Side-chain edits in a minibinder against ribosomal protein uL18

The target was the large ribosomal subunit protein uL18 from Pseudomonadota.

Target sequence: MLTNYERRKFRVRNHIEASNKGGRPRLVVSRSNKNIYAQLIDAKGKVLCSFSTLNFEDNKKANKKTNGTEKAKFVGQEFAKICLKNGVKEVVFDKGAYIYNGRVKALAEACREAGLQF

Starting binder sequence: SIEDAAIARLVSLLRGGESLDELDRPIRILIKAGSEDVFAATIRNIKRNADVSDQKTQMVIGMFEYRLNKLQQ

All structures and outcomes described here were computed with a structural model, and none was verified by measurement.

The R67S design was predicted to bind more strongly than the starting binder. In binder helix 4, arginine had formed a salt bridge with target E57 and a hydrogen bond to the backbone of target N55. Serine hydrogen-bonded to the N55 side chain instead, and binder I31 and Y66 also came to rest against N55, perhaps because the shorter residue left them room. This design became the template, the best so far and the basis for further edits.

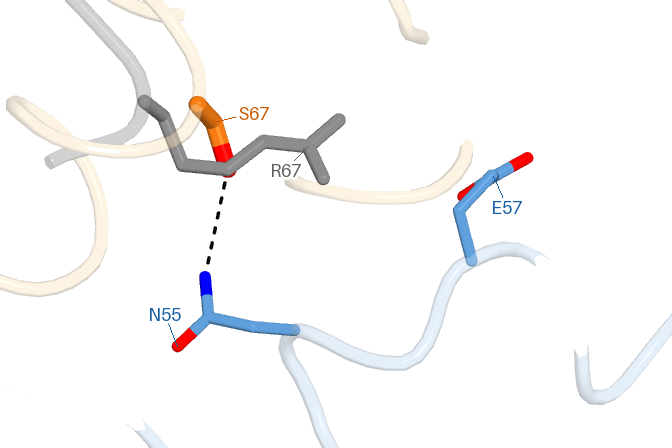
R67S beside target N55 and E57, with the old side chain in gray, the new one in orange and target residues in blue. Each close-up shows one of several predicted models, with close polar atoms joined by dashes; the text goes by what most predictions agree on, which may be fewer bonds.

With L20G/D21A, the predicted grip on the target loosened sharply. In the template's helix 2, L20 lay against target S30 and Y37, while D21 touched target S32 and hydrogen-bonded to target N33. Trimming both side chains probably removed this support, but the model could not place the binder reliably, and neither edit could be blamed alone.

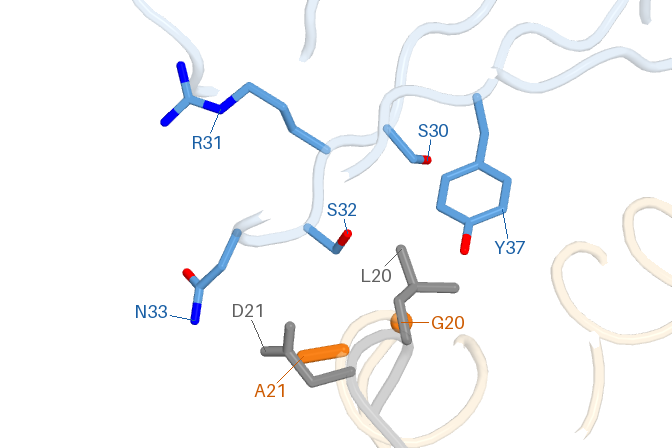
L20G/D21A beside target S30, R31, S32, N33 and Y37.

For I27Y, the prediction came down to much poorer binding. Tyrosine in helix 2 kept the isoleucine's contact with target L54 and added a hydrogen bond to target N55. However, binder L20 lost target S30, binder D24 lost its hydrogen bond to target S32, and binder D21 shifted toward target K34. The bulky ring may have nudged the helix out of place.

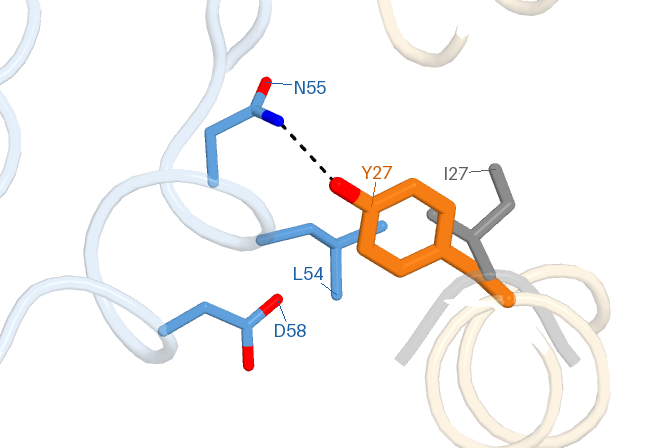
I27Y beside target L54, N55 and D58.

Bearing G62Q, the binder was expected to hold the target more strongly. Glycine in helix 4 had only grazed target S50. Glutamine reached across target V47, C49 and S50, hydrogen-bonding to the backbones of V47 and S50 and to the S50 side chain. Its amide suited these exposed polar groups, which apparently outweighed the loss of backbone hydrogen bonds from binder M59 and M63 to target S50. The edit was carried forward.

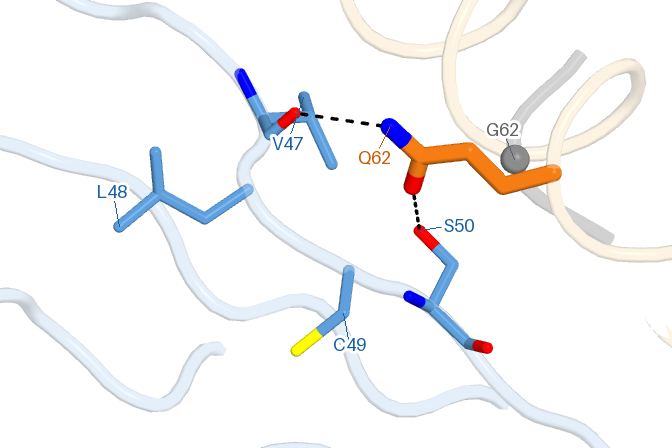
G62Q beside target V47, L48, C49 and S50.

The Y66N/S67T design was predicted to show far weaker binding than the template. In helix 4, Y66 had contacted target F51, N55, E78 and I82, and S67 had hydrogen-bonded to target N55. A small, polar asparagine would be a poor substitute for a ring against F51 and I82, but no dependable structure emerged, and the threonine's share of the loss was unknown.

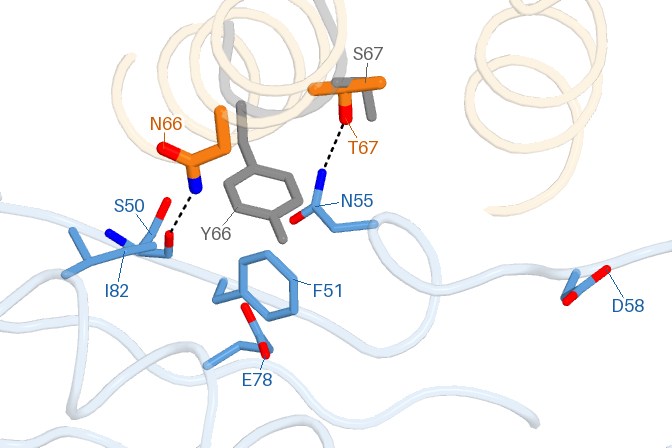
Y66N/S67T beside target F51, N55, E78 and I82.

The modelled grip of the Q55L design slackened greatly. Glutamine in helix 4 had touched target V47 and hydrogen-bonded to the backbone of target G45. Leucine kept the main-chain hydrogen bond to target Q39 but leaned on target I41 instead. The position may prefer a polar side chain, although these contacts did not clearly explain so large a drop.

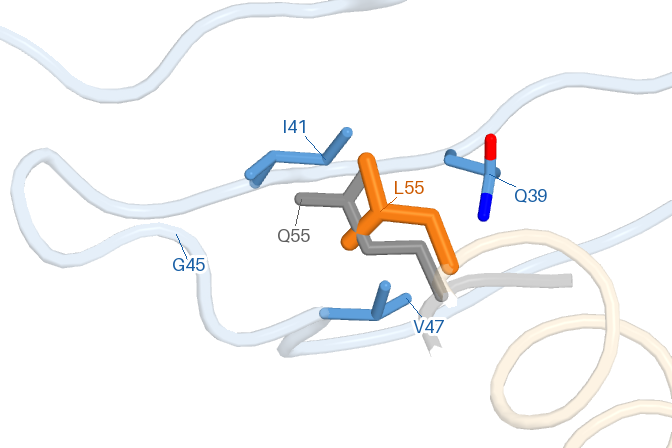
Q55L beside target Q39, I41, G45 and V47.

As for R28S/M63F, the computed result was far worse binding. R28 in helix 2 had rested on target L54 and E57, and M63 in helix 4 had fitted among target Y37, S52, L54 and N55. Serine may have been too short, or phenylalanine too rigid to replace methionine. The complex was too uncertain to distinguish these possibilities.

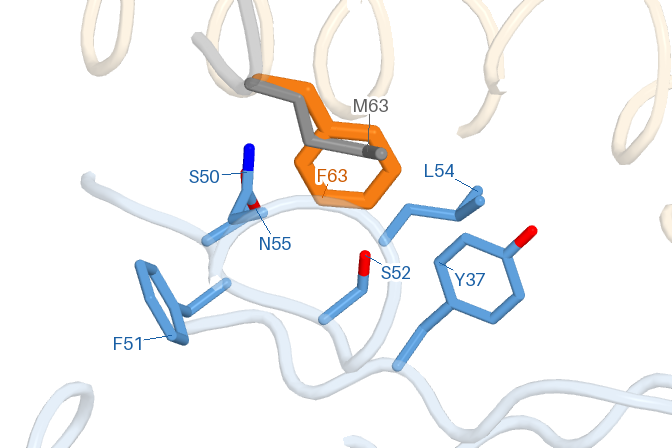
M63F beside target Y37, S52, L54 and N55.

Carrying D21G, the binder was expected to bind less strongly. Aspartate had sat against the target loop at S32 and N33 and hydrogen-bonded to the N33 backbone, whereas glycine scarcely reached S32. Losing that polar anchor was the likely cost, and glycine also tends to destabilize helices.

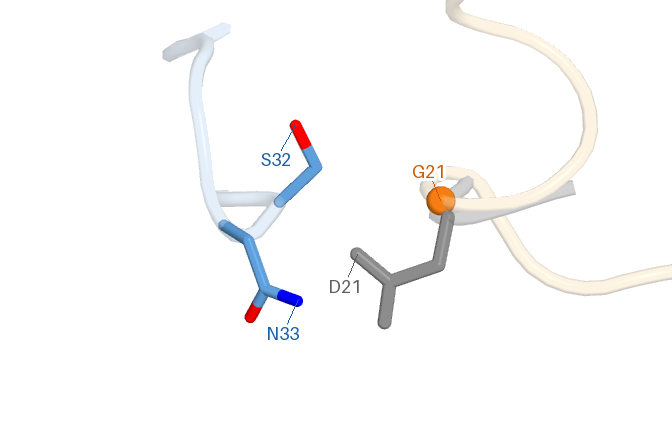
D21G beside target S32 and N33.

The Q58F design was predicted to bind much more weakly than the template. Phenylalanine in helix 4 still touched target V47 but could not reproduce the glutamine's hydrogen bond to its backbone. Binder Q55 also lost its bond to target G45, and binder Q62 and Y66 lost packing against target S50 and E78, respectively. The ring seemed to disturb the fit along the helix.

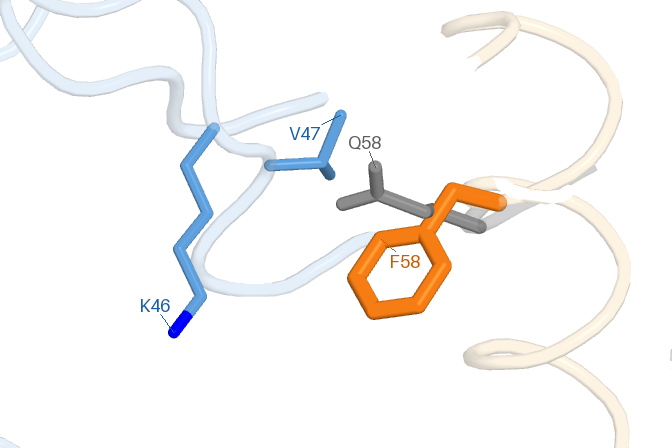
Q58F beside target K46 and V47.

With D24K/M59Y, the computed hold on the target weakened drastically. D24 in helix 2 had hydrogen-bonded to target S32, N35 and Y37, and M59 in helix 4 had lain across target Y37, Q39 and S50. Lysine cannot accept hydrogen bonds as aspartate does, and tyrosine is bulkier than methionine. Either edit could have been responsible, and the model found no convincing way to seat the binder.

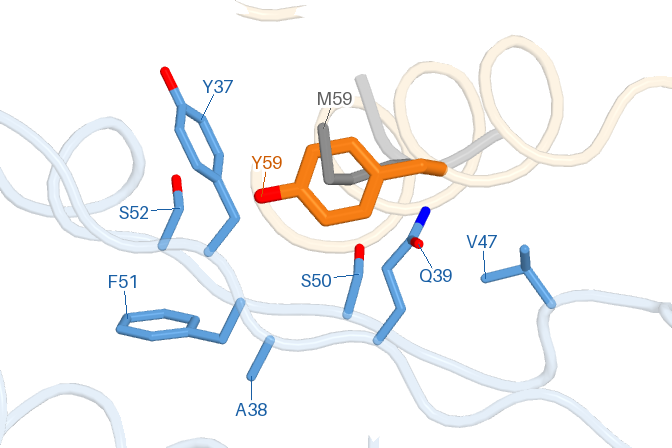
M59Y beside target Y37, Q39 and S50.

For Y66F, the upshot was poorer predicted binding. The ring stayed against target F51 and I82, but its contacts with target N55 and E78 disappeared, including the hydrogen bond to E78. Since only a hydroxyl had been removed, this site appeared to favor a ring with a polar tip.

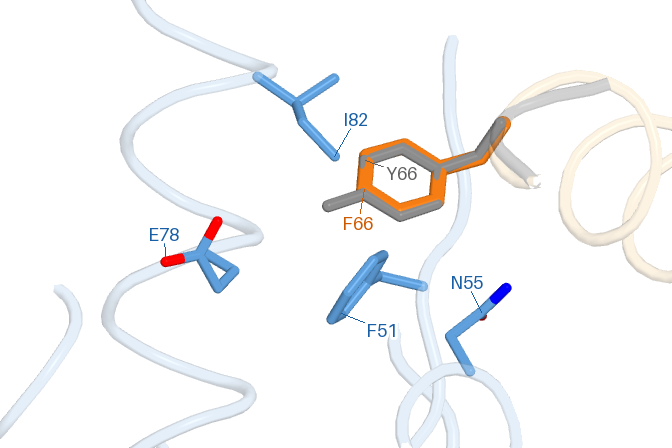
Y66F beside target F51, N55, E78 and I82.

Bearing I31M/K32R in helix 2, the binder was modelled as binding more strongly. Isoleucine had touched target L54, E57 and D58, whereas methionine settled on target N55, which binder M63 and Y66 no longer packed against. Arginine, like lysine, kept a positive charge against target E57. The contacts gave no clear reason for the gain, and neither edit was tested alone. Both entered the template.

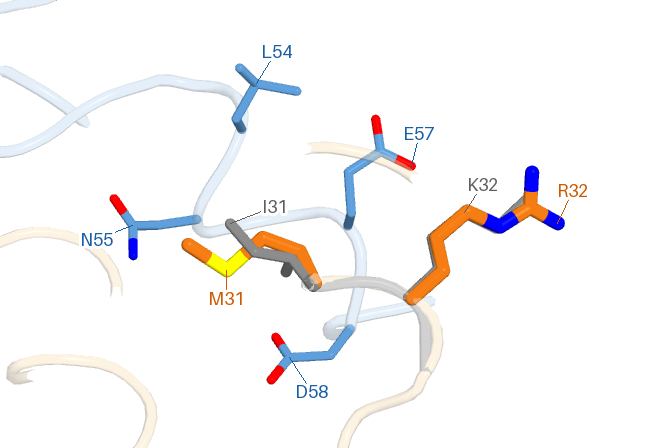
I31M/K32R beside target L54, N55, E57 and D58.

The S53Y/Q62A design was predicted to bind about on par with the template. Binder position 53, in a loop, made no lasting target contact with either side chain. Alanine at 62 packed against target C49 and S50 but gave up the glutamine's hydrogen bonds, and binder Q55 lost its bonds to target Q39 and G45. Those bonds were apparently dispensable, unless the tyrosine compensated indirectly. The template stayed unchanged.

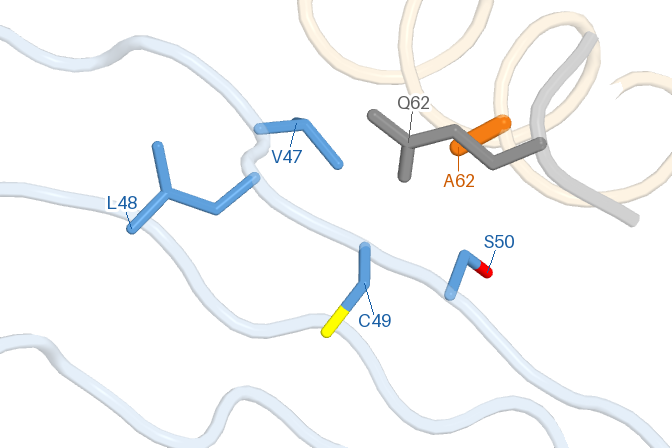
Q62A beside target V47, L48, C49 and S50.

The predicted grip of the M59A design loosened greatly. Methionine had spanned target Y37, Q39 and S50, while alanine packed only against Q39, and binder M63 slipped off target L54. New backbone hydrogen bonds, including one from A59 to target S50, seemingly could not replace a long nonpolar side chain covering the target's strands.

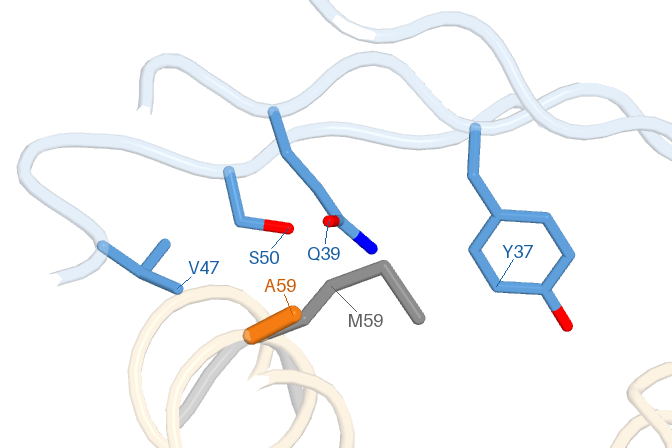
M59A beside target Y37, Q39, V47 and S50.

For L20M/F39N, the model's answer was much worse binding. Methionine kept the leucine's contact with target Y37 but not with target S30, and binder M63 lost target L54. In helix 3, F39 had only brushed target D58, and asparagine made no consistent contact. Removing that ring might have weakened the binder's own fold, but the two edits' effects could not be separated.

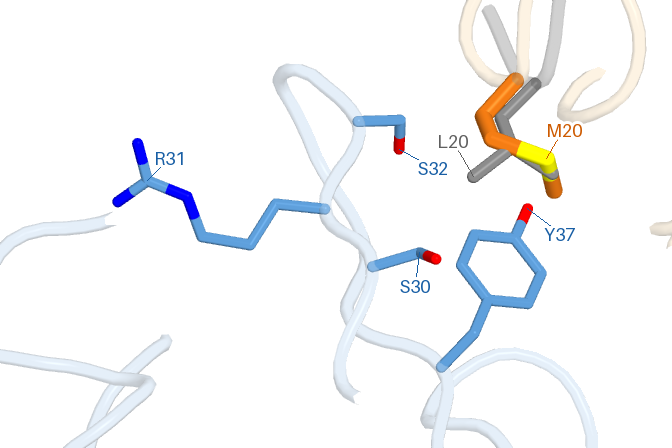
L20M beside target S30, R31, S32 and Y37.

Carrying S53E/Q62R, the binder was expected to bind more tightly. Arginine kept the hydrogen bond to the backbone of target V47, lost those to target S50, and lay along the whole stretch from V47 to S50. Binder M59 and M63 regained their backbone bonds to target S50, while binder Q55 let go of target Q39, G45 and V47. The long arginine plausibly suited this strand, though binder E53, which made no steady contact, may have contributed through its charge. Both edits were kept.

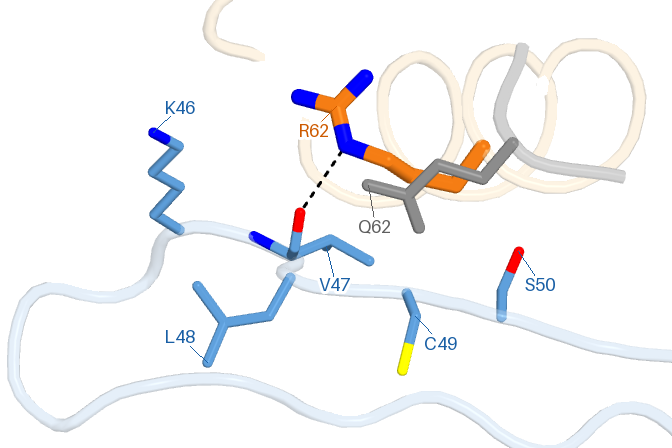
Q62R beside target V47, L48, C49 and S50.

The L20P/D21P design was predicted to show weaker binding than the template. Binder P20 preserved the leucine's contacts with target S30 and Y37, but binder P21 touched only target S32, losing the hydrogen bonds to target N33. Binder R62 also stopped packing against target V47 and L48. As with D21G, the missing link to N33 was a plausible cause, though either proline could have altered the backbone.

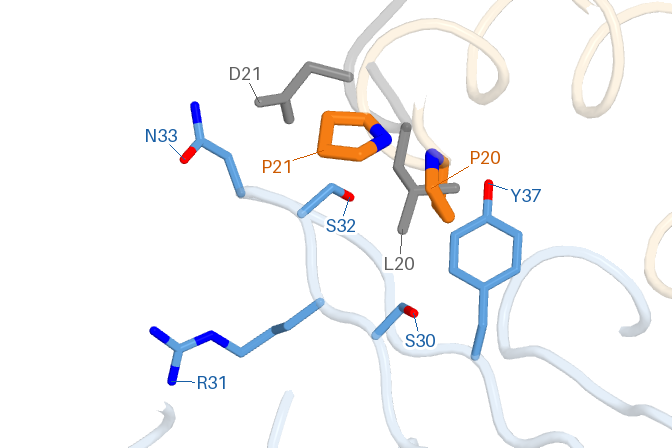
L20P/D21P beside target S30, R31, S32, N33 and Y37.

The best design overall carried I31M/K32R/S53E/G62R/R67S relative to the start. It was predicted to bind far more strongly than the starting binder, with a confidently modelled interface.

Final binder sequence: SIEDAAIARLVSLLRGGESLDELDRPIRILMRAGSEDVFAATIRNIKRNADVEDQKTQMVIRMFEYSLNKLQQ

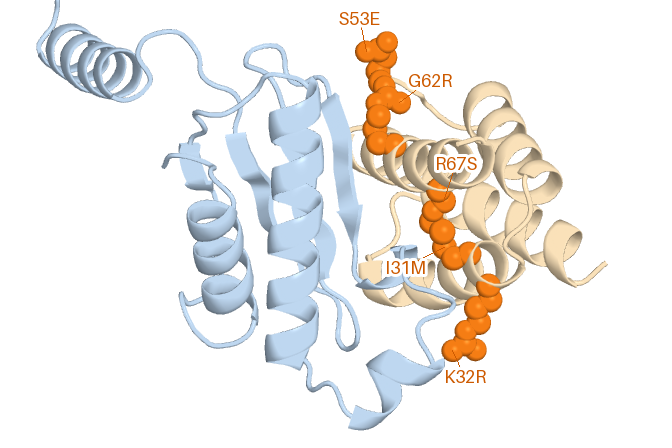
The final complex, with the target in pale blue, the binder in pale orange and side chains that differ from the start as orange spheres.

Taken together, the predictions favored a binder whose helices 2 and 4 combined nonpolar packing with well-placed polar groups. In helix 2, that meant leucine at 20 against target S30 and Y37, aspartate at 21 for target N33, and aspartate at 24 for target S32, N35 and Y37. Isoleucine at 27 and arginine at 28 covered target L54, while methionine at 31 and arginine at 32, favored as a pair, met target N55 and E57.

In helix 4, the predictions favored glutamines at 55 and 58, flexible methionines at 59 and 63 over target Y37, and a long side chain such as arginine at 62 along target V47 to S50. Tyrosine at 66 suited target F51 and I82, and a small serine at 67 suited target N55. The preferences at 20, 24, 28 and 63, and for arginine at 62, rested on paired edits and were less certain. The changes to avoid, according to the model, were aromatic rings at 27 or 58, leucine at 55, shortening M59, and stripping the polar groups from D21 or Y66.